Scientist: The target is a TNase-like domain-containing protein from Desulfurobacterium: MEGKIKTVRTIFKNGVFEPMENINLPEGSEAVVVFLEVPIFEKKPSWWDEVSGDENWKRALNRLVERIKEIVIPEELKLIDREGEREVIIILEGDETAFLRTLMEAGYHIYKTTGIFFPIQVISRKRLKRWQEFDREISRLIRDGISLL

The starting binder is a nanobody: DVQLVESGGGLVQAGGSLRLSCAASGFTFFAYDEYWGRQAPGKGREWVSGIRSFGDRKAYASSVKGRFTISRDNAKNTLYLQMNNLKPEDTALYYCVKSFYWFPSPELFGEEINYWGQGTQVTVSS

Computed backbone of the complex, before any changes:
């Protein structure tokens, strides 16, 4: 009997730990899984302390922000507050049409995995300028919003 | 393919009620804001009511506020409009609308890229 401890990287999914490399163990072998019950969080984003909310909500927002940045580099990315209803506005330099579905559905993806839904508005700078001609409140909401970049 | 199928229209006397339904398919209903629009004969399309994706925020045109109630059932991919105390000026073809935008004002509703259903006719007799 060898007194060695062997470690294998695993991924937890579907309620089980699956090895990420080949292992050769007899059928019915027993093992102990040791894991840290520590949140898997990156360093806090620059906006963390400026945004109010519980930590689960802010962690979900950070995941959304990171997913957005994987899809596109926004000109502005802000959390705005419309009469107590907070939403994420994504302002793009160019035409937003190619990104609308993907970015809107990023919020749904976050909801599926966290239970927390963020309303999202995607808009080009050009279209936003047109909206601002008809609604001065949107200019104030954006000015007063918190940058998530 | 995106499909929005309206139903529940009909002929009703002034003061009556109707409930419109819109069955949605071909997209992630949950992710989008939804609206009811209408078009009266000889007029442009008019914004009637909007509801955010989780139903937590609703908006109404001033002409229908207090009489119409928008709702959605995300589990059934269905949008509803309860119309009470109907008036002859409510006569129109009513459309279900999927939108990428939560509009800041009614003036922008018909100018944005939206997907419109085929409509259901509501006729209110005096």
């Amino acid at each position: 009997m060898e007194g060695k401890i062997k470690t294998v990287r695993t991924i937890f999914k579907n309620g089980v730990f699956e090895p990420m490399e080949n292992i050769n163990l007899p059928e019915g072998s027993e093992a102990v899984v040791v894991f840290l019950e520590v949140p898997i969080f990156e360093k806090k984003p620059s906006w963390w302390d400026e945004v109010s909310g519980d930590e689960n909500w802010k962690r979900a927002l950070n995941r959304l922000v990171e997913r957005i940045k994987e899809i596109v580099i926004p000109e502005e990315l802000k959390l705005i507050d419309r009469e107590g209803e907070r939403e994420v506005i994504i302002i793009l330099e160019g035409d937003e049409t190619a990104f609308l579905r993907t970015l809107m559905e990023a919020g749904y993806h976050i909801y599926k995995t966290t239970g927390i839904f963020f309303p999202i508005q995607v808009i080009s700078r050009k279209r936003l300028k047109r909206w601002q001609e008809f609604d001065r409140e949107i200019s104030r909401l954006i000015r007063d919003g918190i940058s998530l970049l | 393919d995106v499909q929005l199928v309206e139903s529940g229209g009909g002929l009703v006397q002034a003061g009556g009620s109707l409930r419109l339904s819109c069955a949605a398919s071909g997209f992630t209903f949950f992710a989008y804001d939804e609206y009811w629009g209408r078009q009266a004969p000889g007029k442009g399309r008019e914004w009637v009511s909007g509801i955010r994706s989780f139903g937590d925020r609703k908006a109404y045109a001033s002409s229908v506020k207090g009489r119409f109630t928008i709702s959605r059932d995300n589990a059934k991919n269905t949008l509803y409009l309860q119309m009470n105390n109907l008036k002859p000026e409510d006569t129109a073809l009513y459309y279900c609308v999927k939108s990428f935008y939560w509009f800041p004002s009614p003036e922008l509703f018909g100018e944005e890229i939206n997907y419109w259903g085929q409509g259901t006719q509501v006729t209110v007799s005096s």

Where do they meet?

Colleague: The binder's CDR1 loop lies against target Glu105, Tyr108 and Tyr111. CDR2 meets target Phe117 and a mostly acidic patch around Glu85. CDR3 hydrogen-bonds through the backbone to target strand residue Gln121 and reaches the helices carrying Leu100, Arg127 and Trp131. Numbering is sequential along each chain, without an antibody scheme. All structures and binding outcomes here are computed predictions, not measurements.

Scientist: Binder Phe54 touches target Tyr111 and Phe117, and Arg57 touches target Arg82 and Glu85. Binder Tyr101 hydrogen-bonds to target Glu96 and Arg127, and Glu112 pairs with that arginine. True or false: combining F54L, R57L, Y101S and E112R strengthens binding.

Colleague: False; predicted binding gets far weaker, with no reliable pose. Serine probably cannot reach tyrosine's partners, and E112R may repel target Arg127.

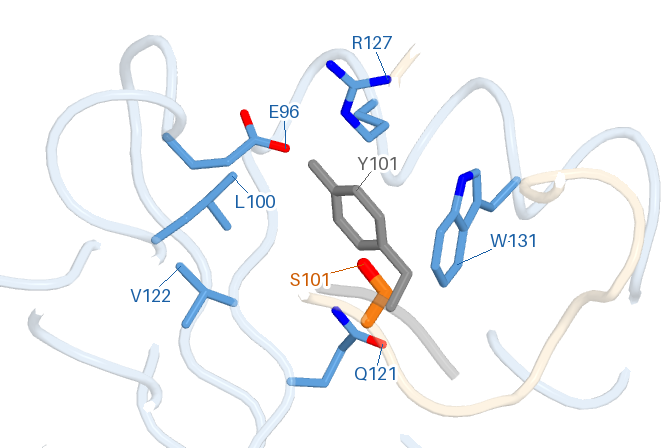
Y101S laid onto the parent's pose near target Glu96, Arg127 and Trp131, with the old side chain gray, the new orange and target residues blue. Dashes in these pictures mark polar contacts in a single prediction; the discussion ignores those that don't recur across predictions.

Scientist: Binder Thr28 and Phe30 rest on target Tyr108, Phe30 and Phe54 share target Tyr111, and Arg52 salt-bridges target Glu87. How would you describe the impact of T28I, F30I, R52Q and F54W?

Colleague: Negative, the prediction says. Ile28 adds target Glu105 and Trp54 reaches target Pro119, but Gln52 makes only a hydrogen bond, and both Tyr111 contacts vanish. The losses apparently outweigh the gains.

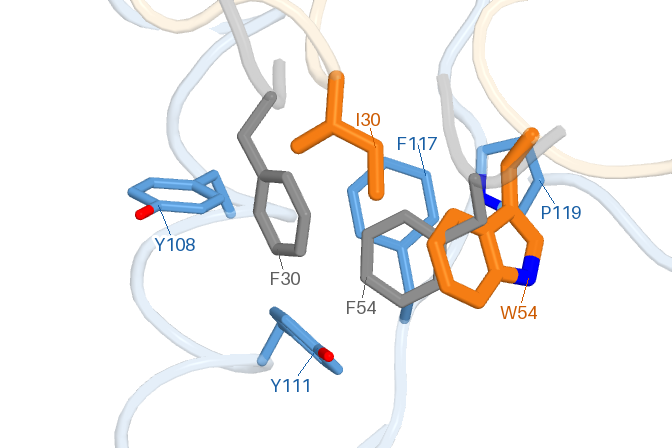
F54W and F30I beside target Tyr108, Tyr111, Phe117 and Pro119.

Scientist: Binder Phe54, Phe103, Glu107 and Glu112 touch target Phe117, Trp131, Phe134 and Arg127, respectively. Will a design with F54Y, F103W, E107V and E112H bind worse?

Colleague: Yes, far worse in the model, which cannot place it confidently. Histidine gives up the negative charge facing Arg127, and the larger tryptophan may crowd Trp131.

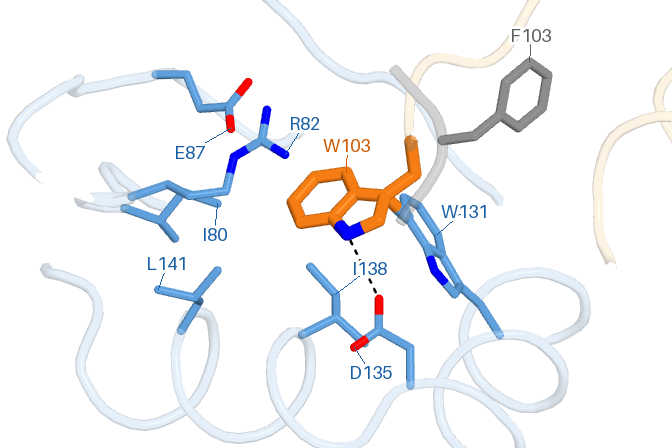
F103W near target Arg82, Trp131 and Asp135.

Scientist: Binder Tyr32 hydrogen-bonds to target Glu105, and Phe100 lies against target Leu100 and Arg101. Tell me whether Y32F with F100V affects binding.

Colleague: It seems to: predicted binding weakens sharply, leaving the pose uncertain. The missing hydroxyl, valine's shorter reach, or both could be responsible.

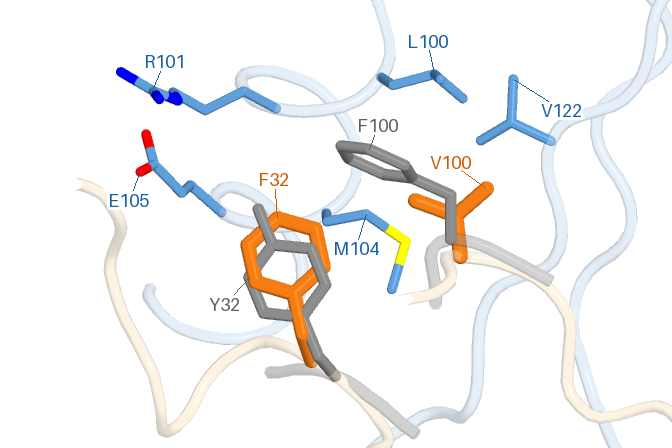
F100V and Y32F near target Leu100, Arg101 and Glu105.

Scientist: Binder Thr28 touches target Tyr108, and Phe100 target Leu100 and Arg101. Binder Ala31 only grazes target Met104 and Glu105, as Ile113 does target Thr97. True or false: combining T28I, A31I, F100Y and I113N strengthens binding.

Colleague: True, predicted binding improves greatly, and this becomes the parent sequence for what follows. Ile31 nestles among target Met104, Glu105, Tyr108 and Phe117, while Ile28 adds Glu105. Tyr100 reaches target Met104, and Asn113 hydrogen-bonds to target Thr97 and touches Leu100. Fuller coverage of this helix probably helps, though no single swap can take the credit.

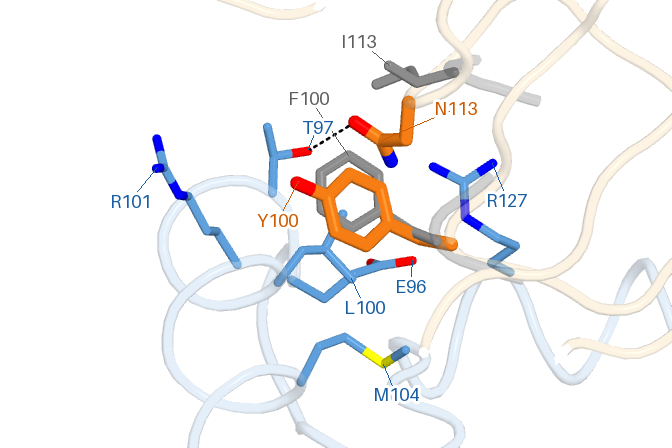
F100Y and I113N near target Thr97, Leu100 and Met104.

Scientist: Now binder Arg52 salt-bridges target Glu87, and Arg57 target Glu83 and Glu85. Binder Leu108 touches target Trp131, and Asn113 bonds to target Thr97. What is the impact of R52I, R57H, L108F and N113K?

Colleague: Strongly negative, most likely; no dependable complex is predicted. Removing both arginines from an acidic patch is a plausible cause, and lysine may not reproduce asparagine's bond.

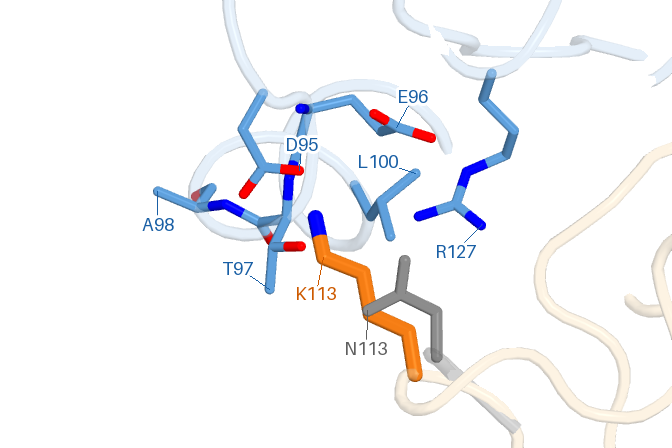
N113K laid onto the parent's pose near target Glu96, Thr97 and Leu100.

Scientist: Binder Arg57 holds those glutamates and Tyr100 covers target Leu100, Arg101 and Met104. Binder Ser105 skims target Phe134, and Leu108 meets target Trp131. Will R57Q, Y100F, S105L and L108Y make binding worse?

Colleague: Yes, far worse by prediction. Phe100 keeps tyrosine's partners, Leu105 gains nothing, and the binder's new Tyr108 moves to target Arg130. Neutral Gln57 loses both salt bridges, which probably contributes.

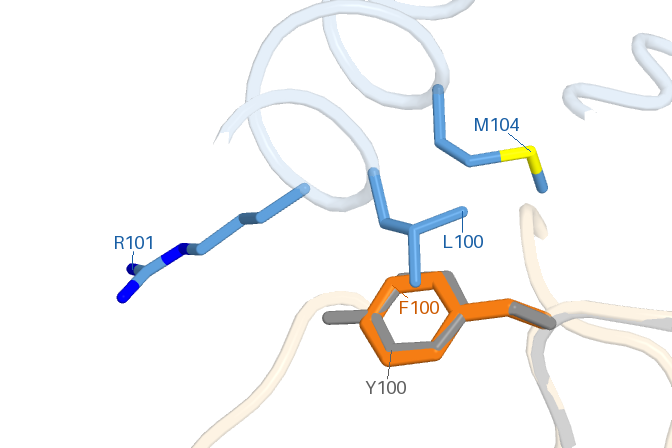
Y100F against target Leu100, Arg101 and Met104.

Scientist: Binder Ile31 sits by target Met104, Arg52 and Arg57 face the acidic patch, and Tyr101 bonds to target Glu96 and Arg127. Tell me whether I31L, R52D, R57K and Y101A affect binding.

Colleague: They seem to: computed binding falls steeply, and no trustworthy pose emerges. Asp52 may be repelled by the patch, and alanine cannot make tyrosine's side-chain bonds.

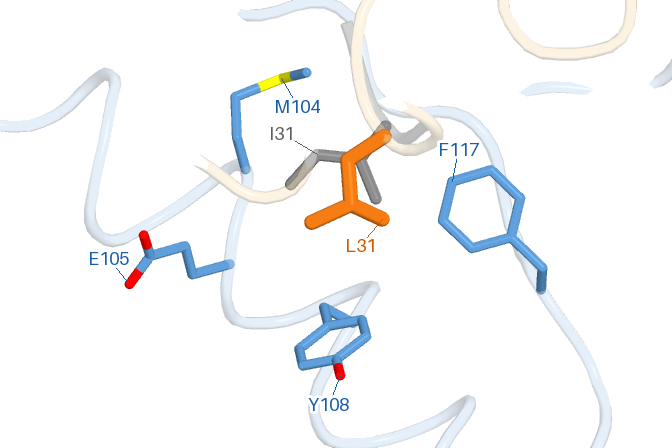
I31L laid onto the parent's pose among target Met104, Glu105, Tyr108 and Phe117.

Scientist: Binder Phe30 touches target Tyr108, Tyr111 and Phe117, while Arg57 pairs with target Glu83 and Glu85. True or false: F30M with R57D strengthens binding.

Colleague: False; modelled binding gets weaker. Met30 keeps both tyrosines but loses Phe117, and Asp57 makes no lasting contact. Reversing the charge beside two glutamates is a likely cost.

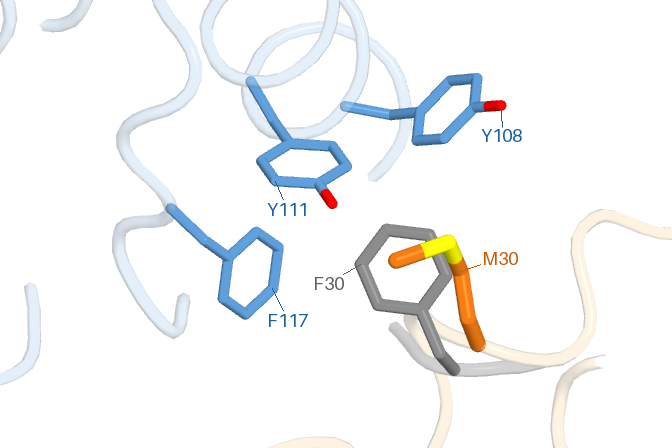
F30M beside target Tyr108, Tyr111 and Phe117.

Scientist: Binder Ile31 contacts target Met104, Glu105, Tyr108 and Phe117, the last shared with binder Phe54. How would you describe the impact of I31F with F54V?

Colleague: Negative, as modelled. Val54 still touches Phe117, but Phe31 trades Met104 and Glu105 for target Gly107 and Tyr111. Binder Ile28 and Phe30 each lose a contact, suggesting that the ring is too bulky for CDR1 to sit as before.

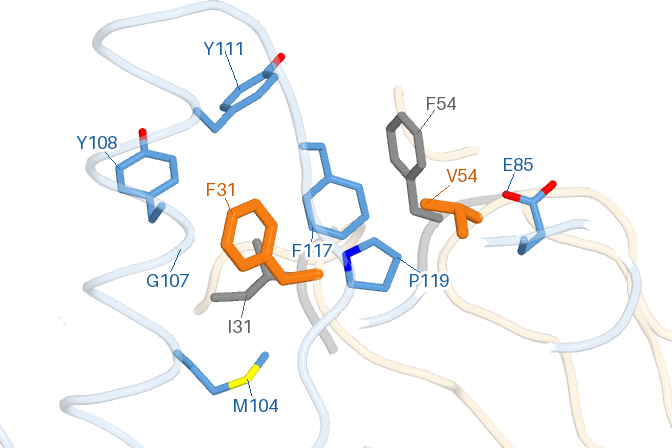
I31F and F54V near target Met104, Tyr108, Tyr111 and Phe117.

Scientist: Binder Ile31 and Tyr100 share target Met104, Asp56 has no steady partner, and Arg57 has its salt bridges. Will a design with I31L, D56L, R57N and Y100D bind worse?

Colleague: Yes, it is expected to bind far worse. Leu56 and Asn57 touch target Glu85 without charge pairing, and Leu31 loses target Glu105. Asp100 retains only target Leu100, losing the backbone bond to Gln121, and binder Asn113 loses its contacts. A short, charged side chain probably suits that greasy surface poorly.

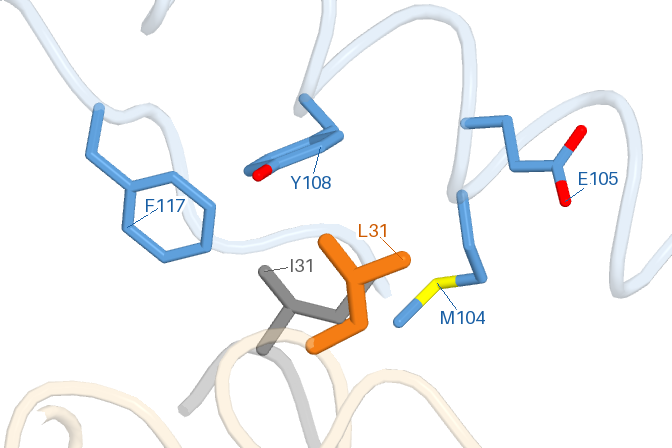
I31L among target Met104, Glu105, Tyr108 and Phe117.

Scientist: Binder Gly55 brushes target Glu85, and Tyr100 lies on target Leu100, Arg101 and Met104. Tell me whether G55D with Y100F affects binding.

Colleague: It seems to: predicted binding weakens greatly, with no convincing placement. Aspartate could repel Glu85 or strain a loop that needs glycine's flexibility; the lost hydroxyl may also matter.

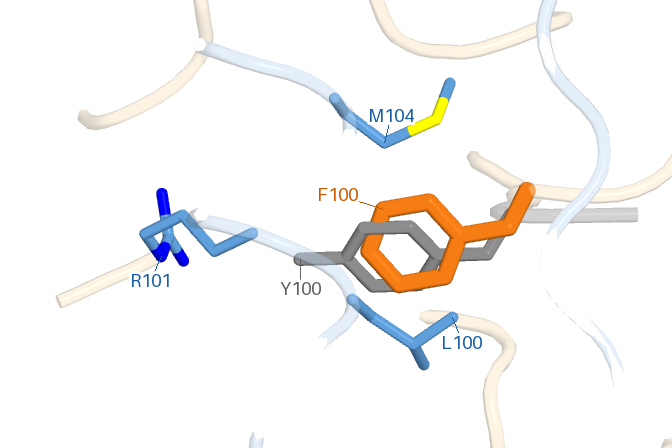
Y100F beside target Leu100, Arg101 and Met104.

Scientist: Binder Tyr100 has those same contacts, and Tyr101 hydrogen-bonds to target Glu96 and Arg127. True or false: Y100F with Y101F strengthens binding.

Colleague: False; computed binding gets far weaker. Phe100 loses target Arg101, while Phe101 touches Glu96 and Arg127 without hydrogen bonds. Only two hydroxyls are removed, so at least one appears important.

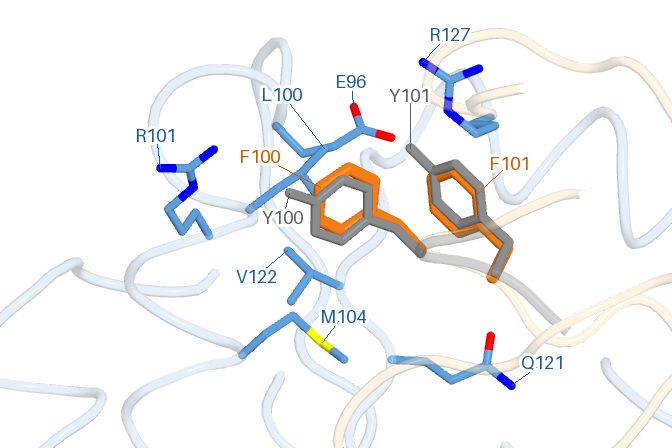
Y101F and Y100F near target Glu96, Leu100, Arg101 and Arg127.

Scientist: Binder Arg52, Phe54, Tyr101 and Pro104 meet target Glu87, Phe117, Glu96 and Asp135, respectively. What is the impact of R52G, F54I, Y101G and P104S?

Colleague: Very negative, most likely, and the predicted pose is unreliable. The glycines remove bonding side chains and, together with the loss of proline, may loosen the loops.

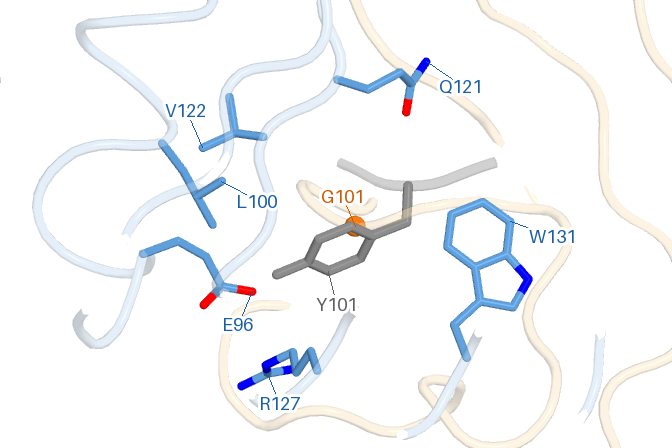
Y101G near target Glu96, Gln121, Arg127 and Trp131.

Scientist: In the parent sequence, neither Asp56 in CDR2 nor Glu111 in CDR3 holds a steady target contact. Is the design with D56T and E111D going to bind worse?

Colleague: No, better by prediction, so both swaps join the parent sequence. Asp111 salt-bridges target Arg127, which gains contact with binder Leu108 but loses its hydrogen bond to binder Tyr101. Thr56 has no steady partner here. The shorter acid may fit Arg127 better, and dropping a negative charge near the acidic patch could help too.

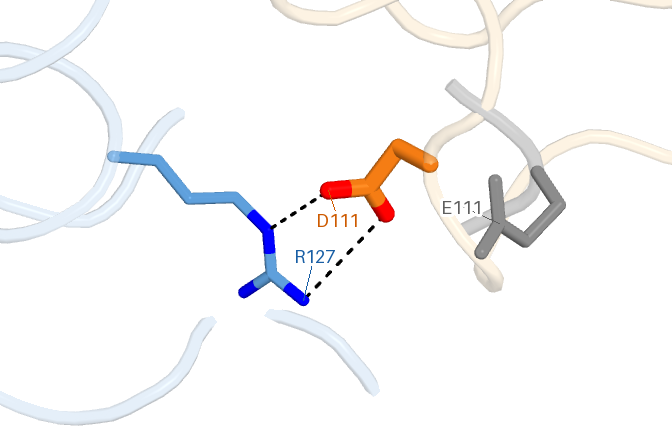
E111D beside target Arg127.

Scientist: Binder Ile28 and Ile31 share target Glu105 and Tyr108, Phe54 touches target Phe117, and Glu112 pairs with target Arg127. Tell me whether I28L, I31G, F54Y and E112L affect binding.

Colleague: They seem to: modelled binding drops sharply. Tyr54 keeps Phe117, but Leu28 and Leu112 disengage, and Gly31 merely grazes target Met104. Lost helix packing and a lost salt bridge are the probable causes.

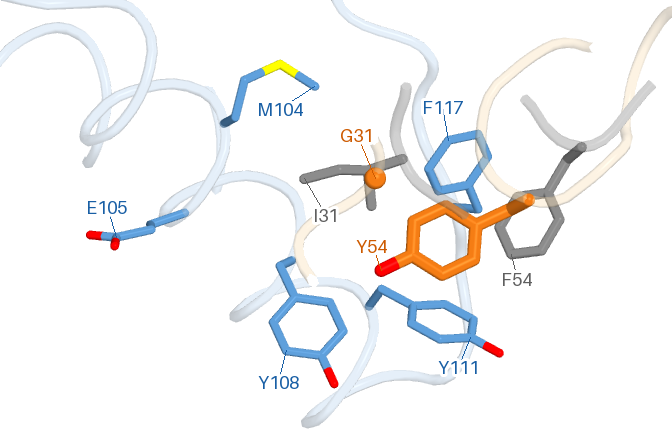
I31G and F54Y near target Met104, Tyr108 and Phe117.

Scientist: Binder Phe54 touches target Phe117, Tyr100 and Trp102 make backbone bonds to target Gln121, and Asn113 bonds to target Thr97. True or false: combining F54M, Y100I, W102Q and N113Y strengthens binding.

Colleague: False; predicted binding is far weaker, and the pose shifts. Met54 keeps Phe117, and Gln102 bonds to the backbone of target Ile120 and Val122. However, Ile100 scarcely reaches target Leu100 and Tyr113 has no steady partner, so the new bonds apparently cannot replace CDR3's former seating.

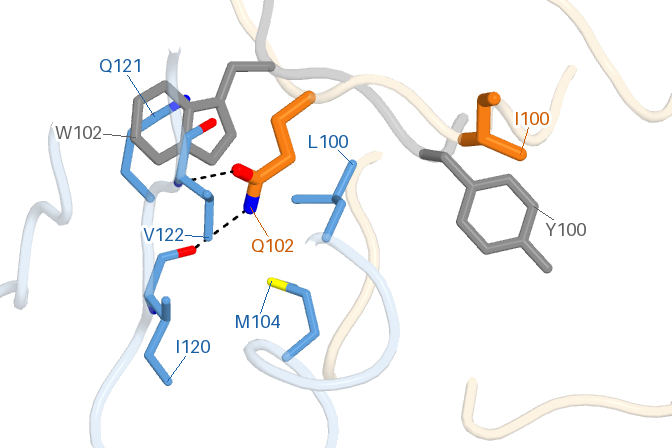
W102Q and Y100I near target Leu100, Ile120, Gln121 and Val122, with the parent laid onto the new pose.

Scientist: Binder Phe30 rests on target Tyr108 and Tyr111, while Phe54 touches target Phe117 and Ser53 just brushes it. How would you describe the impact of F30L, S53P and F54R?

Colleague: Positive, according to the prediction, so these swaps are kept. Leu30 retains both tyrosines, and all three new residues touch Phe117, although binder Ile31 leaves it. Proline may steady CDR2, and arginine may suit the nearby acids, though it makes no salt bridge. Their contributions cannot be separated.

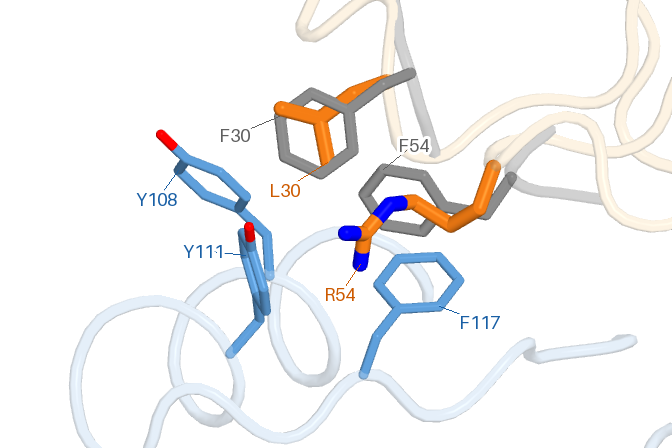
F30L and F54R beside target Tyr108, Tyr111 and Phe117.

Scientist: Which design is best overall?

Colleague: That one, predicted to bind far better than the start, with a confidently modelled interface. It carries T28I, F30L, A31I, S53P, F54R, D56T, F100Y, E111D and I113N: DVQLVESGGGLVQAGGSLRLSCAASGFIFLIYDEYWGRQAPGKGREWVSGIRPRGTRKAYASSVKGRFTISRDNAKNTLYLQMNNLKPEDTALYYCVKSYYWFPSPELFGDENNYWGQGTQVTVSS

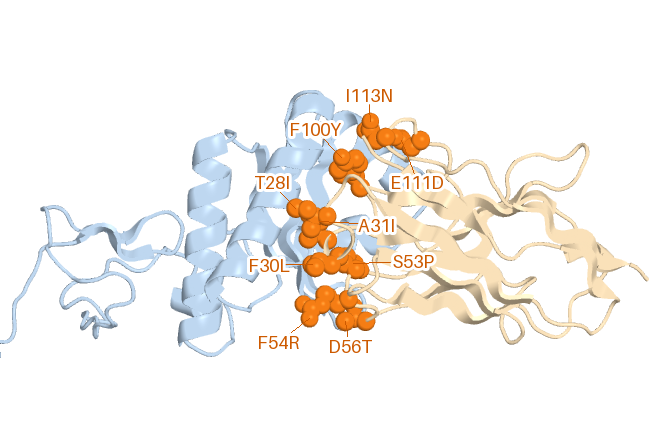
The whole final complex, with the target pale blue, the binder pale orange and side chains that differ from the start as orange spheres.

Scientist: So what does this target want from a binder?

Colleague: In CDR1, the predictions favor branched hydrophobic side chains: binder Ile28, Leu30 and Ile31 cover the target helix from Met104 to Tyr111. In CDR2, they favor packing around target Phe117 from positions 53 and 54, with binder Arg52 and Arg57 facing target Glu83, Glu85 and Glu87. Neutral Thr56 also hydrogen-bonds to Glu85 in the final model.

In CDR3, they favor Tyr100 against target Leu100 and Met104, backbone bonds from positions 100 and 102 to target Gln121, and Tyr101 bonding to target Glu96 and Arg127. Binder Asn113 suits target Thr97, and Asp111 pairs with target Arg127 and Arg130.

Designs fare worse in the predictions when they replace Arg52 or Arg57, add acids to CDR2, give up Tyr100 or Tyr101, or put glycine or a bulky ring at 31. Those swaps all come in combinations, so treat each as a likely liability whose individual cost is unknown.